Editing an antibody Fv against a Streptomyces DUF5133 protein

The target is a DUF5133 domain-containing protein from Streptomyces: MLLPDKPQVAFLLERYRAWERLMLANPSNGTVRGRFEDTAYTLCVLMGRRSAREAALAAEHYLGTRKSPCTVSDPLG

The starting Fv, numbered sequentially along each chain: VH: QVQLQQSGPRLVRPSQTLSLTCAISGDSITTRGIHWNWIRQSPSRGLEWLGYTGYGSSFYNDYAVSVKSRITVNPDTSRNQFTLQLNSVTPEDTALYYCARGDNPEGFDYWGQGTLVTVSS VL: QSALTQPASVSGSPGQSITISCTGTSSDIGRGNSVSWYQQHPDKAPKVLLYYVSSRPSGVSSRFSGSKSGNTASLTISGLQAEDQADYHCSSEDSSGRYVFGGGTKLTVL

Here is the predicted structure of the unmutated complex.
Amino acid sequence: MLLPDKPQVAFLLERYRAWERLMLANPSNGTVRGRFEDTAYTLCVLMGRRSAREAALAAEHYLGTRKSPCTVSDPLG
Amino acid sequence: QVQLQQSGPRLVRPSQTLSLTCAISGDSITTRGIHWNWIRQSPSRGLEWLGYTGYGSSFYNDYAVSVKSRITVNPDTSRNQFTLQLNSVTPEDTALYYCARGDNPEGFDYWGQGTLVTVSS
Amino acid sequence: QSALTQPASVSGSPGQSITISCTGTSSDIGRGNSVSWYQQHPDKAPKVLLYYVSSRPSGVSSRFSGSKSGNTASLTISGLQAEDQADYHCSSEDSSGRYVFGGGTKLTVL
Repeated sequence: MLLPDKPQVAFLLERYRAWERLMLANPSNGTVRGRFEDTAYTLCVLMGRRSAREAALAAEHYLGTRKSPCTVSDPLG
Repeated sequence: QVQLQQSGPRLVRPSQTLSLTCAISGDSITTRGIHWNWIRQSPSRGLEWLGYTGYGSSFYNDYAVSVKSRITVNPDTSRNQFTLQLNSVTPEDTALYYCARGDNPEGFDYWGQGTLVTVSS
Repeated sequence: QSALTQPASVSGSPGQSITISCTGTSSDIGRGNSVSWYQQHPDKAPKVLLYYVSSRPSGVSSRFSGSKSGNTASLTISGLQAEDQADYHCSSEDSSGRYVFGGGTKLTVL
């Protein structure tokens, strides 16, 4: 089984987090929400997870980050 | 088998709105992970991405900065198609216009046949 | 002016290998950006040759290969054939999720 390319995982995780911040700051903006959902979906496909929260956690673990995320919400569910 | 069929006028006068339609068969405009794009080509600029519509919990768009103030890409789920509307055209908008499916991660994997649009008096 | 820089033209003889470069910045090429390559014959729509730098779609010859180093992606065509004479375009998804293209490269097979 081929592992995902680490630079690609890092790039997509960073983009996901950037749009997550914009989404949280602009919750009624449909374009921001759509762009966030697009990044979330791409990260899910790359990491083989069903939810963006799980995909982001998997990406952080794969990259070797030591952060223990305590996220309580995922706008995409 | 995904196919993209374009339609629309070939001649548009300056200051008018350019409108083109792309009909999709073999896929759905609501497919997740897909961007439905407009791309144009001219001798002076080469290929130029203009914008897309994509679907998540609702439709969303993104547009190239160079045309953002003049462009709209509209989906139509009942006809499984999407349109380009480019306002206030000038002769610099003369180009061969393509619609294309962007499959992340596979790039622009299906293209329409192209429509040469001339902007002239 | 194109966001990505390609040589305007390259040439080669049948059987040779050639490489076409596509240079950008860290925001459009140099990070984990998706890079794709397209072949375009006269009067035809572009056809995807490579995506994610080096992945080939089904039906694309293994003579086409891709790589990336720093801010430069490369398309290599081995065993040049007459039908390879075409225009070649690179594209990437930049850090904002927008798409950009190179200026295109005309390949002549002599």

However plausible, all structures and binding effects here are computed, not measured.

Trial 1. The starting Fv is the first template, meaning the best design so far. Heavy Y60N replaces a CDR-H2 tyrosine that lies against target Gly34, Arg35 and Asp38 and hydrogen-bonds to Asp38. Predicted affinity decreases sharply. No reliable pose emerges, probably because asparagine lacks the ring that covers this stretch of helix and carries the hydroxyl to Asp38.

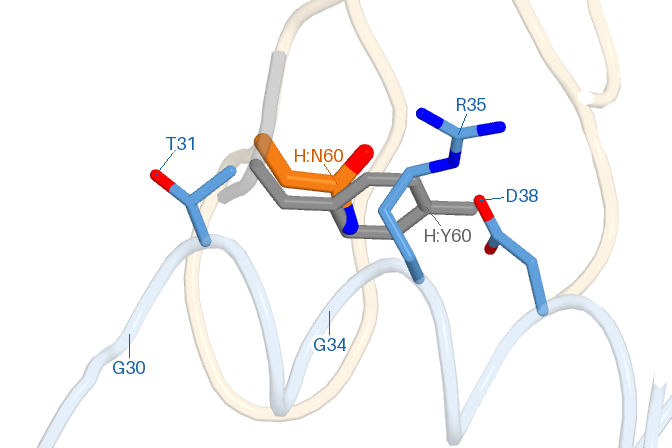
Heavy Y60N near target Gly34, Arg35 and Asp38, with the old side chain gray, the new one orange and target residues blue. These views use one predicted model apiece and draw its polar contacts as dashes; only those that persist from model to model count as bonds in the text.

Trial 2. Heavy Y52T, light R31A and light S96Q come together. Heavy Tyr52 grazes target Arg35, light Arg31 grazes target Phe11 and Glu14, and the light Ser96 backbone hydrogen-bonds to target Arg35. Predicted affinity is about unchanged, so the template stays. In a shifted pose, light Tyr99 takes over the bond to Arg35, heavy His35 loses its bond to target Asp38, and packing grows at target Gln8 and Phe11. Gains and losses may cancel.

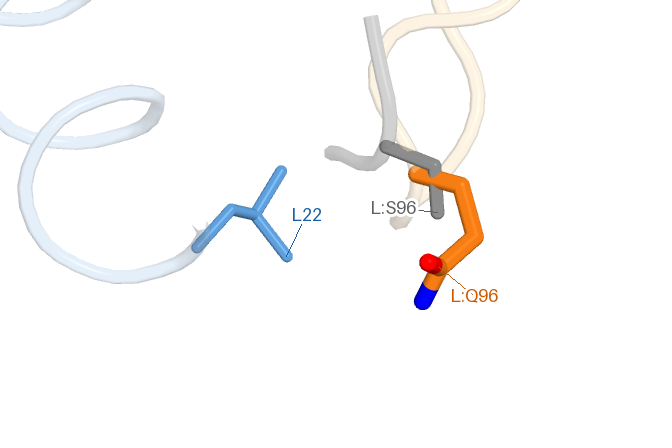
Light S96Q near target Leu22, with the old binder overlaid on the new pose.

Trial 3. Heavy Y60R puts a positive side chain where tyrosine bonds to target Asp38. The calculation strongly disfavors it. The Fv cannot be placed with confidence, which suggests that a charge complementary to Asp38 is no substitute for the tyrosine's shape.

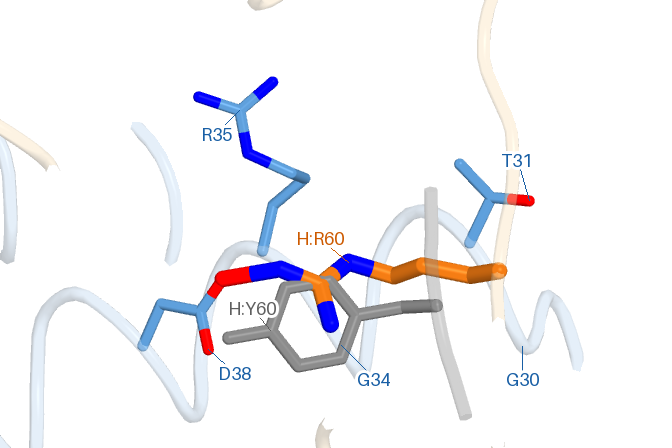
Heavy Y60R near target Gly34, Arg35 and Asp38.

Trial 4. Heavy S57E, light R31F and light N33F replace, respectively, a serine hydrogen-bonded to target Glu37, an arginine at the interface edge and an asparagine resting on target Phe11. The calculation has no clear preference, and none is kept. The pose moves, with light Phe33 still on Phe11. Heavy Glu57 retains the backbone bond but brings like charge near Glu37, perhaps offsetting a new bond from heavy Asn104 to target Arg15.

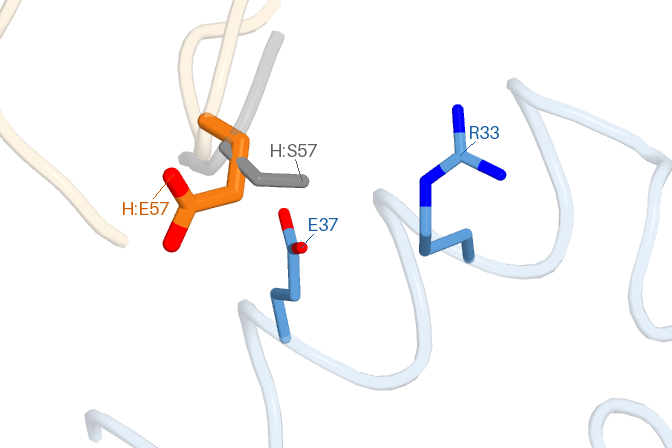
Heavy S57E near target Arg33 and Glu37.

Trial 5. Heavy Y60V substitutes a small, branched hydrophobe for the ring over target Gly34 and Arg35. By the model, this variant is far less likely to bind. It has no dependable pose; valine is presumably too short to fill the site, and its side chain cannot hydrogen-bond.

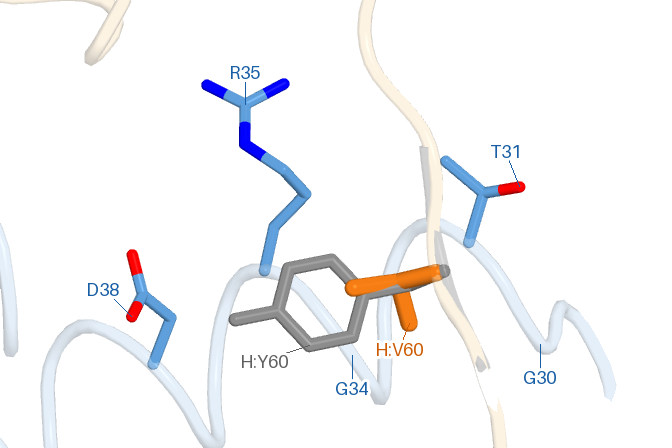
Heavy Y60V, overlaid on the template's pose, near target Gly34, Arg35 and Asp38.

Trial 6. Light N33R changes the CDR-L1 asparagine that rests on target Phe11. Predicted affinity holds roughly level, and the template stands. Arginine also meets Phe11, joined in a shifted pose by heavy Pro105 and light Tyr52. Since asparagine, phenylalanine and arginine all make this contact, it seems to need no particular chemistry.

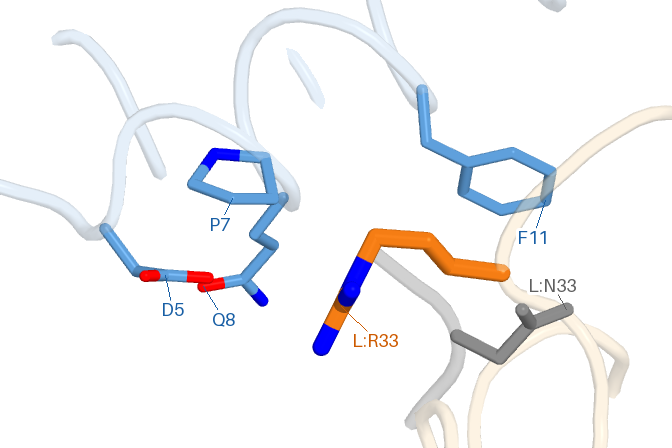
Light N33R near target Pro7, Gln8 and Phe11.

Trial 7. Light G32S adds a side chain to a CDR-L1 glycine that skims target Pro7, Gln8 and Phe11. The edit is disfavored by the calculation. No trustworthy pose shows why, but space may be tight, or the loop may need a backbone shape that suits glycine.

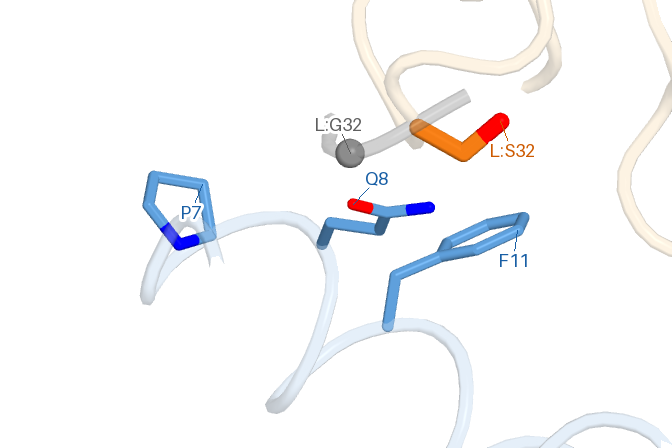
Light G32S, overlaid on the template's pose, near target Pro7, Gln8 and Phe11.

Trial 8. Heavy Y60T exchanges the tyrosine bonded to target Asp38 for another hydroxyl-bearing residue. A large decrease in predicted affinity follows, leaving the pose uncertain. A hydroxyl so near the backbone probably cannot reach where tyrosine's does.

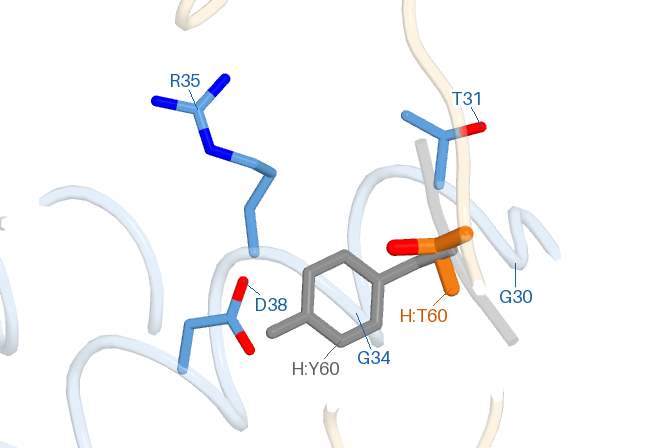
Heavy Y60T near target Gly34, Arg35 and Asp38.

Trial 9. Heavy H35Q alters a CDR-H1 histidine that hydrogen-bonds to target Asp38. Predicted affinity increases, and this variant becomes the template. Glutamine keeps the bond, while light Tyr52 gains packing against target Phe11 and Leu12. The flexible amide may satisfy Asp38 while letting the light chain settle closer.

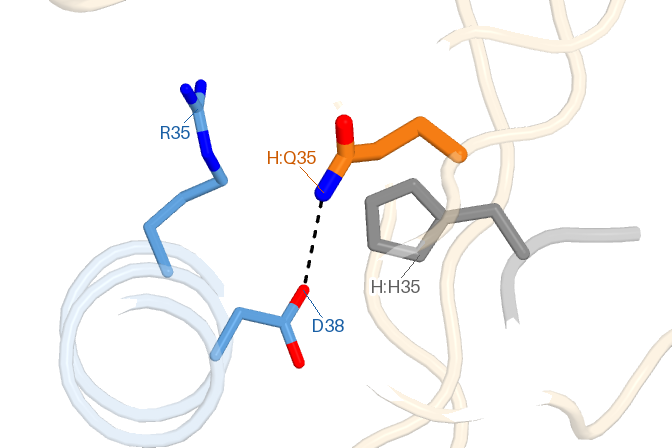
Heavy H35Q near target Arg35 and Asp38.

Trial 10. Heavy Y60L puts leucine in place of the tyrosine, which now covers target Thr31, Gly34 and Arg35 and still bonds to Asp38. The model finds binding much less likely and settles on no pose. Hydrophobic bulk alone appears unable to replace a flat ring with a polar tip.

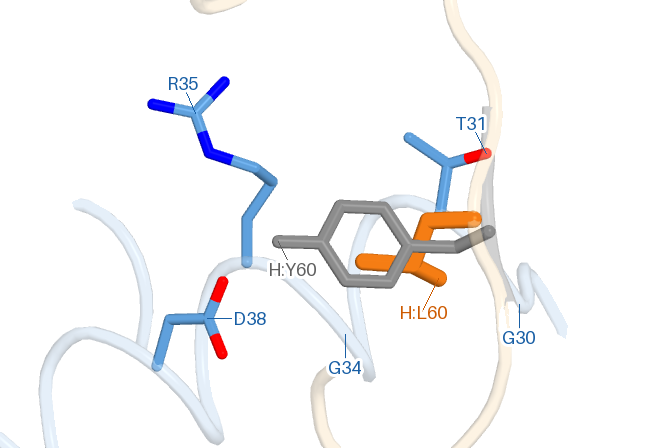
Heavy Y60L, overlaid on the template's pose, near target Thr31, Gly34, Arg35 and Asp38.

Trial 11. Heavy G56S, heavy P105R and light R31Y change residues that only brush the target: the glycine at Glu37, the proline at Gln8 and Leu12, and the arginine at Glu14. The calculation favors the set, and all three enter the template. Heavy Ser56 hydrogen-bonds to Glu37, and heavy Arg105 in CDR-H3 lies against target Gln8, Leu12 and Thr42, while light Tyr31 hardly reaches target Arg21. Elsewhere, heavy Arg32 gains a salt bridge to target Asp38, though some other contacts lapse. The heavy edits look the likelier contributors, but no edit is tested alone.

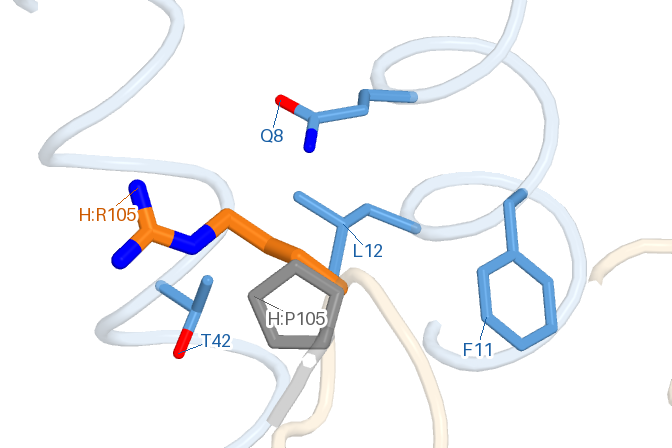
Heavy P105R near target Gln8, Phe11, Leu12 and Thr42.

Trial 12. Light E93I swaps a CDR-L3 glutamate, salt-bridged to target Arg15 and Arg35, for a hydrophobe. Predicted affinity decreases steeply. Isoleucine makes only glancing contact with target Trp19 and Arg35. Heavy Glu106 picks up a bridge to Arg15, but apparently cannot make up for the acid missing between the arginines.

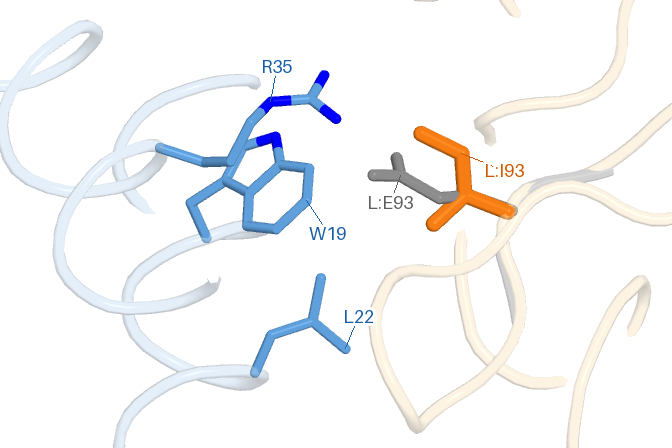
Light E93I near target Trp19, Leu22 and Arg35, with the old binder overlaid on the new pose.

Trial 13. Heavy Y60D places an acid where tyrosine contacts target Thr31, Gly34, Arg35 and Asp38. It is heavily disfavored by the calculation, with no credible pose. Losing the tyrosine probably suffices to explain this, though repulsion from Asp38 could add to it.

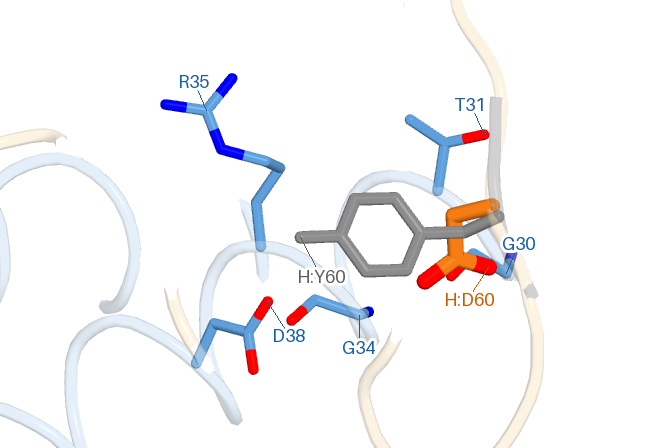
Heavy Y60D, overlaid on the template's pose, near target Gly34, Arg35 and Asp38.

Trial 14. Heavy G33H enlarges a CDR-H1 glycine whose backbone hydrogen-bonds to target Asp38. The variant is less likely to bind, by the model. That bond survives, but heavy Arg32 loses its bridge to Asp38 and heavy Asn104 its backbone bond to target Arg15. The added bulk may unsettle nearby loops, outweighing the contacts gained elsewhere.

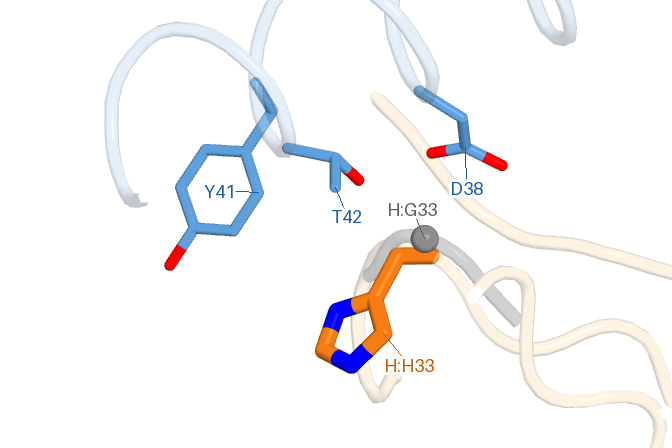
Heavy G33H near target Asp38, Tyr41 and Thr42.

Trial 15. Heavy Y60I brings isoleucine to the tyrosine's site on target Thr31, Gly34, Arg35 and Asp38. Predicted affinity decreases greatly, and no convincing pose is found. Like the other replacements, isoleucine presumably cannot supply both broad packing and a well-placed hydrogen bond.

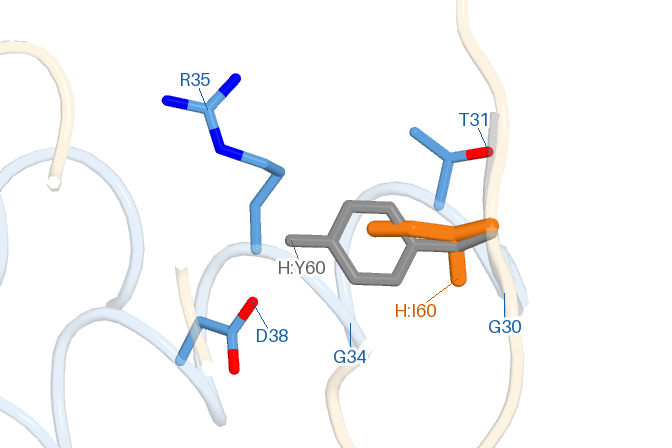
Heavy Y60I, overlaid on the template's pose, near target Gly34, Arg35 and Asp38.

Trial 16. Light S34E introduces an acid at a CDR-L1 serine in slight contact with target Phe11 and Arg15. The model rates binding about as likely as before, so the edit is dropped. Glutamate finds no lasting partner, which may be why the nearby arginine brings no benefit.

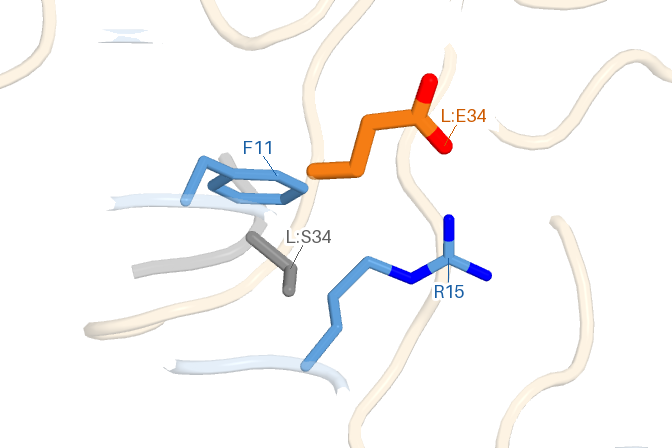
Light S34E near target Phe11 and Arg15.

Trial 17. Heavy Y55Q replaces a CDR-H2 tyrosine that just reaches target Asp38. The edit is favored by the calculation and joins the template. Glutamine is equally marginal there, but heavy Ser56 now nestles against target Gly34 and Asp38, and the heavy Asp103 backbone bonds to target Arg15. Salt bridges from heavy Arg32 to target Asp38 and from light Glu93 to target Arg35 disappear. Removing the ring may let the loop sit closer, although the contacts do not clearly explain the gain.

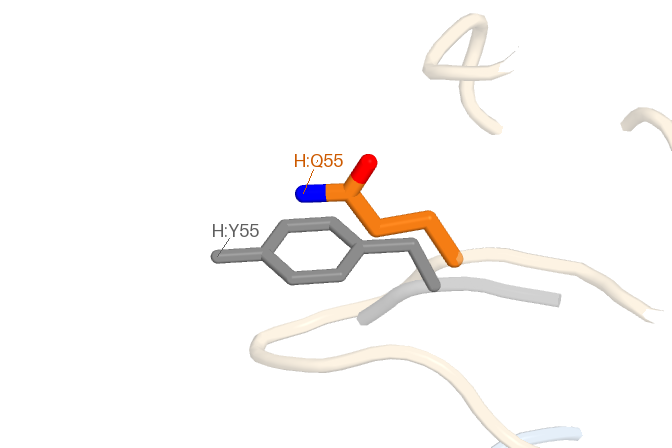
Heavy Y55Q, with no target residue near enough to be drawn.

The best design carries heavy H35Q, Y55Q, G56S and P105R with light R31Y. Its predicted affinity is far above that of the starting Fv, and its interface is modelled with confidence.

Its sequence is: VH: QVQLQQSGPRLVRPSQTLSLTCAISGDSITTRGIQWNWIRQSPSRGLEWLGYTGQSSSFYNDYAVSVKSRITVNPDTSRNQFTLQLNSVTPEDTALYYCARGDNREGFDYWGQGTLVTVSS VL: QSALTQPASVSGSPGQSITISCTGTSSDIGYGNSVSWYQQHPDKAPKVLLYYVSSRPSGVSSRFSGSKSGNTASLTISGLQAEDQADYHCSSEDSSGRYVFGGGTKLTVL

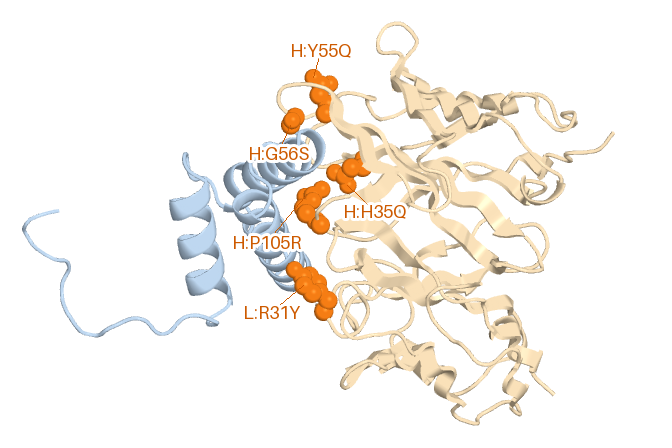
The final complex, with the target pale blue, the binder pale orange and side chains that differ from the start as orange spheres.

The predictions favor, above all, tyrosine at heavy 60, covering target Gly34 and Arg35 and bonding to Asp38, and an acid at light 93 facing target Arg15. No other aromatic is tried at heavy 60, so the roles of ring and hydroxyl remain unseparated. Around target Glu37 and Asp38, the predictions favor neutral hydrogen-bond donors: glutamine at heavy 35 and, less certainly, serines at heavy 56 and 57. Glutamine is also preferred to tyrosine at heavy 55. A long side chain at heavy 105 may help by reaching target Gln8, Leu12 and Thr42, while light Tyr51 and Tyr52 cover target Phe11.

The calculations argue against small, aliphatic or charged residues at heavy 60, a hydrophobe at light 93, and enlarging the glycines at heavy 33 and light 32. Light 31, 33 and 34 appear more tolerant, with no predicted gain traceable to any of them alone.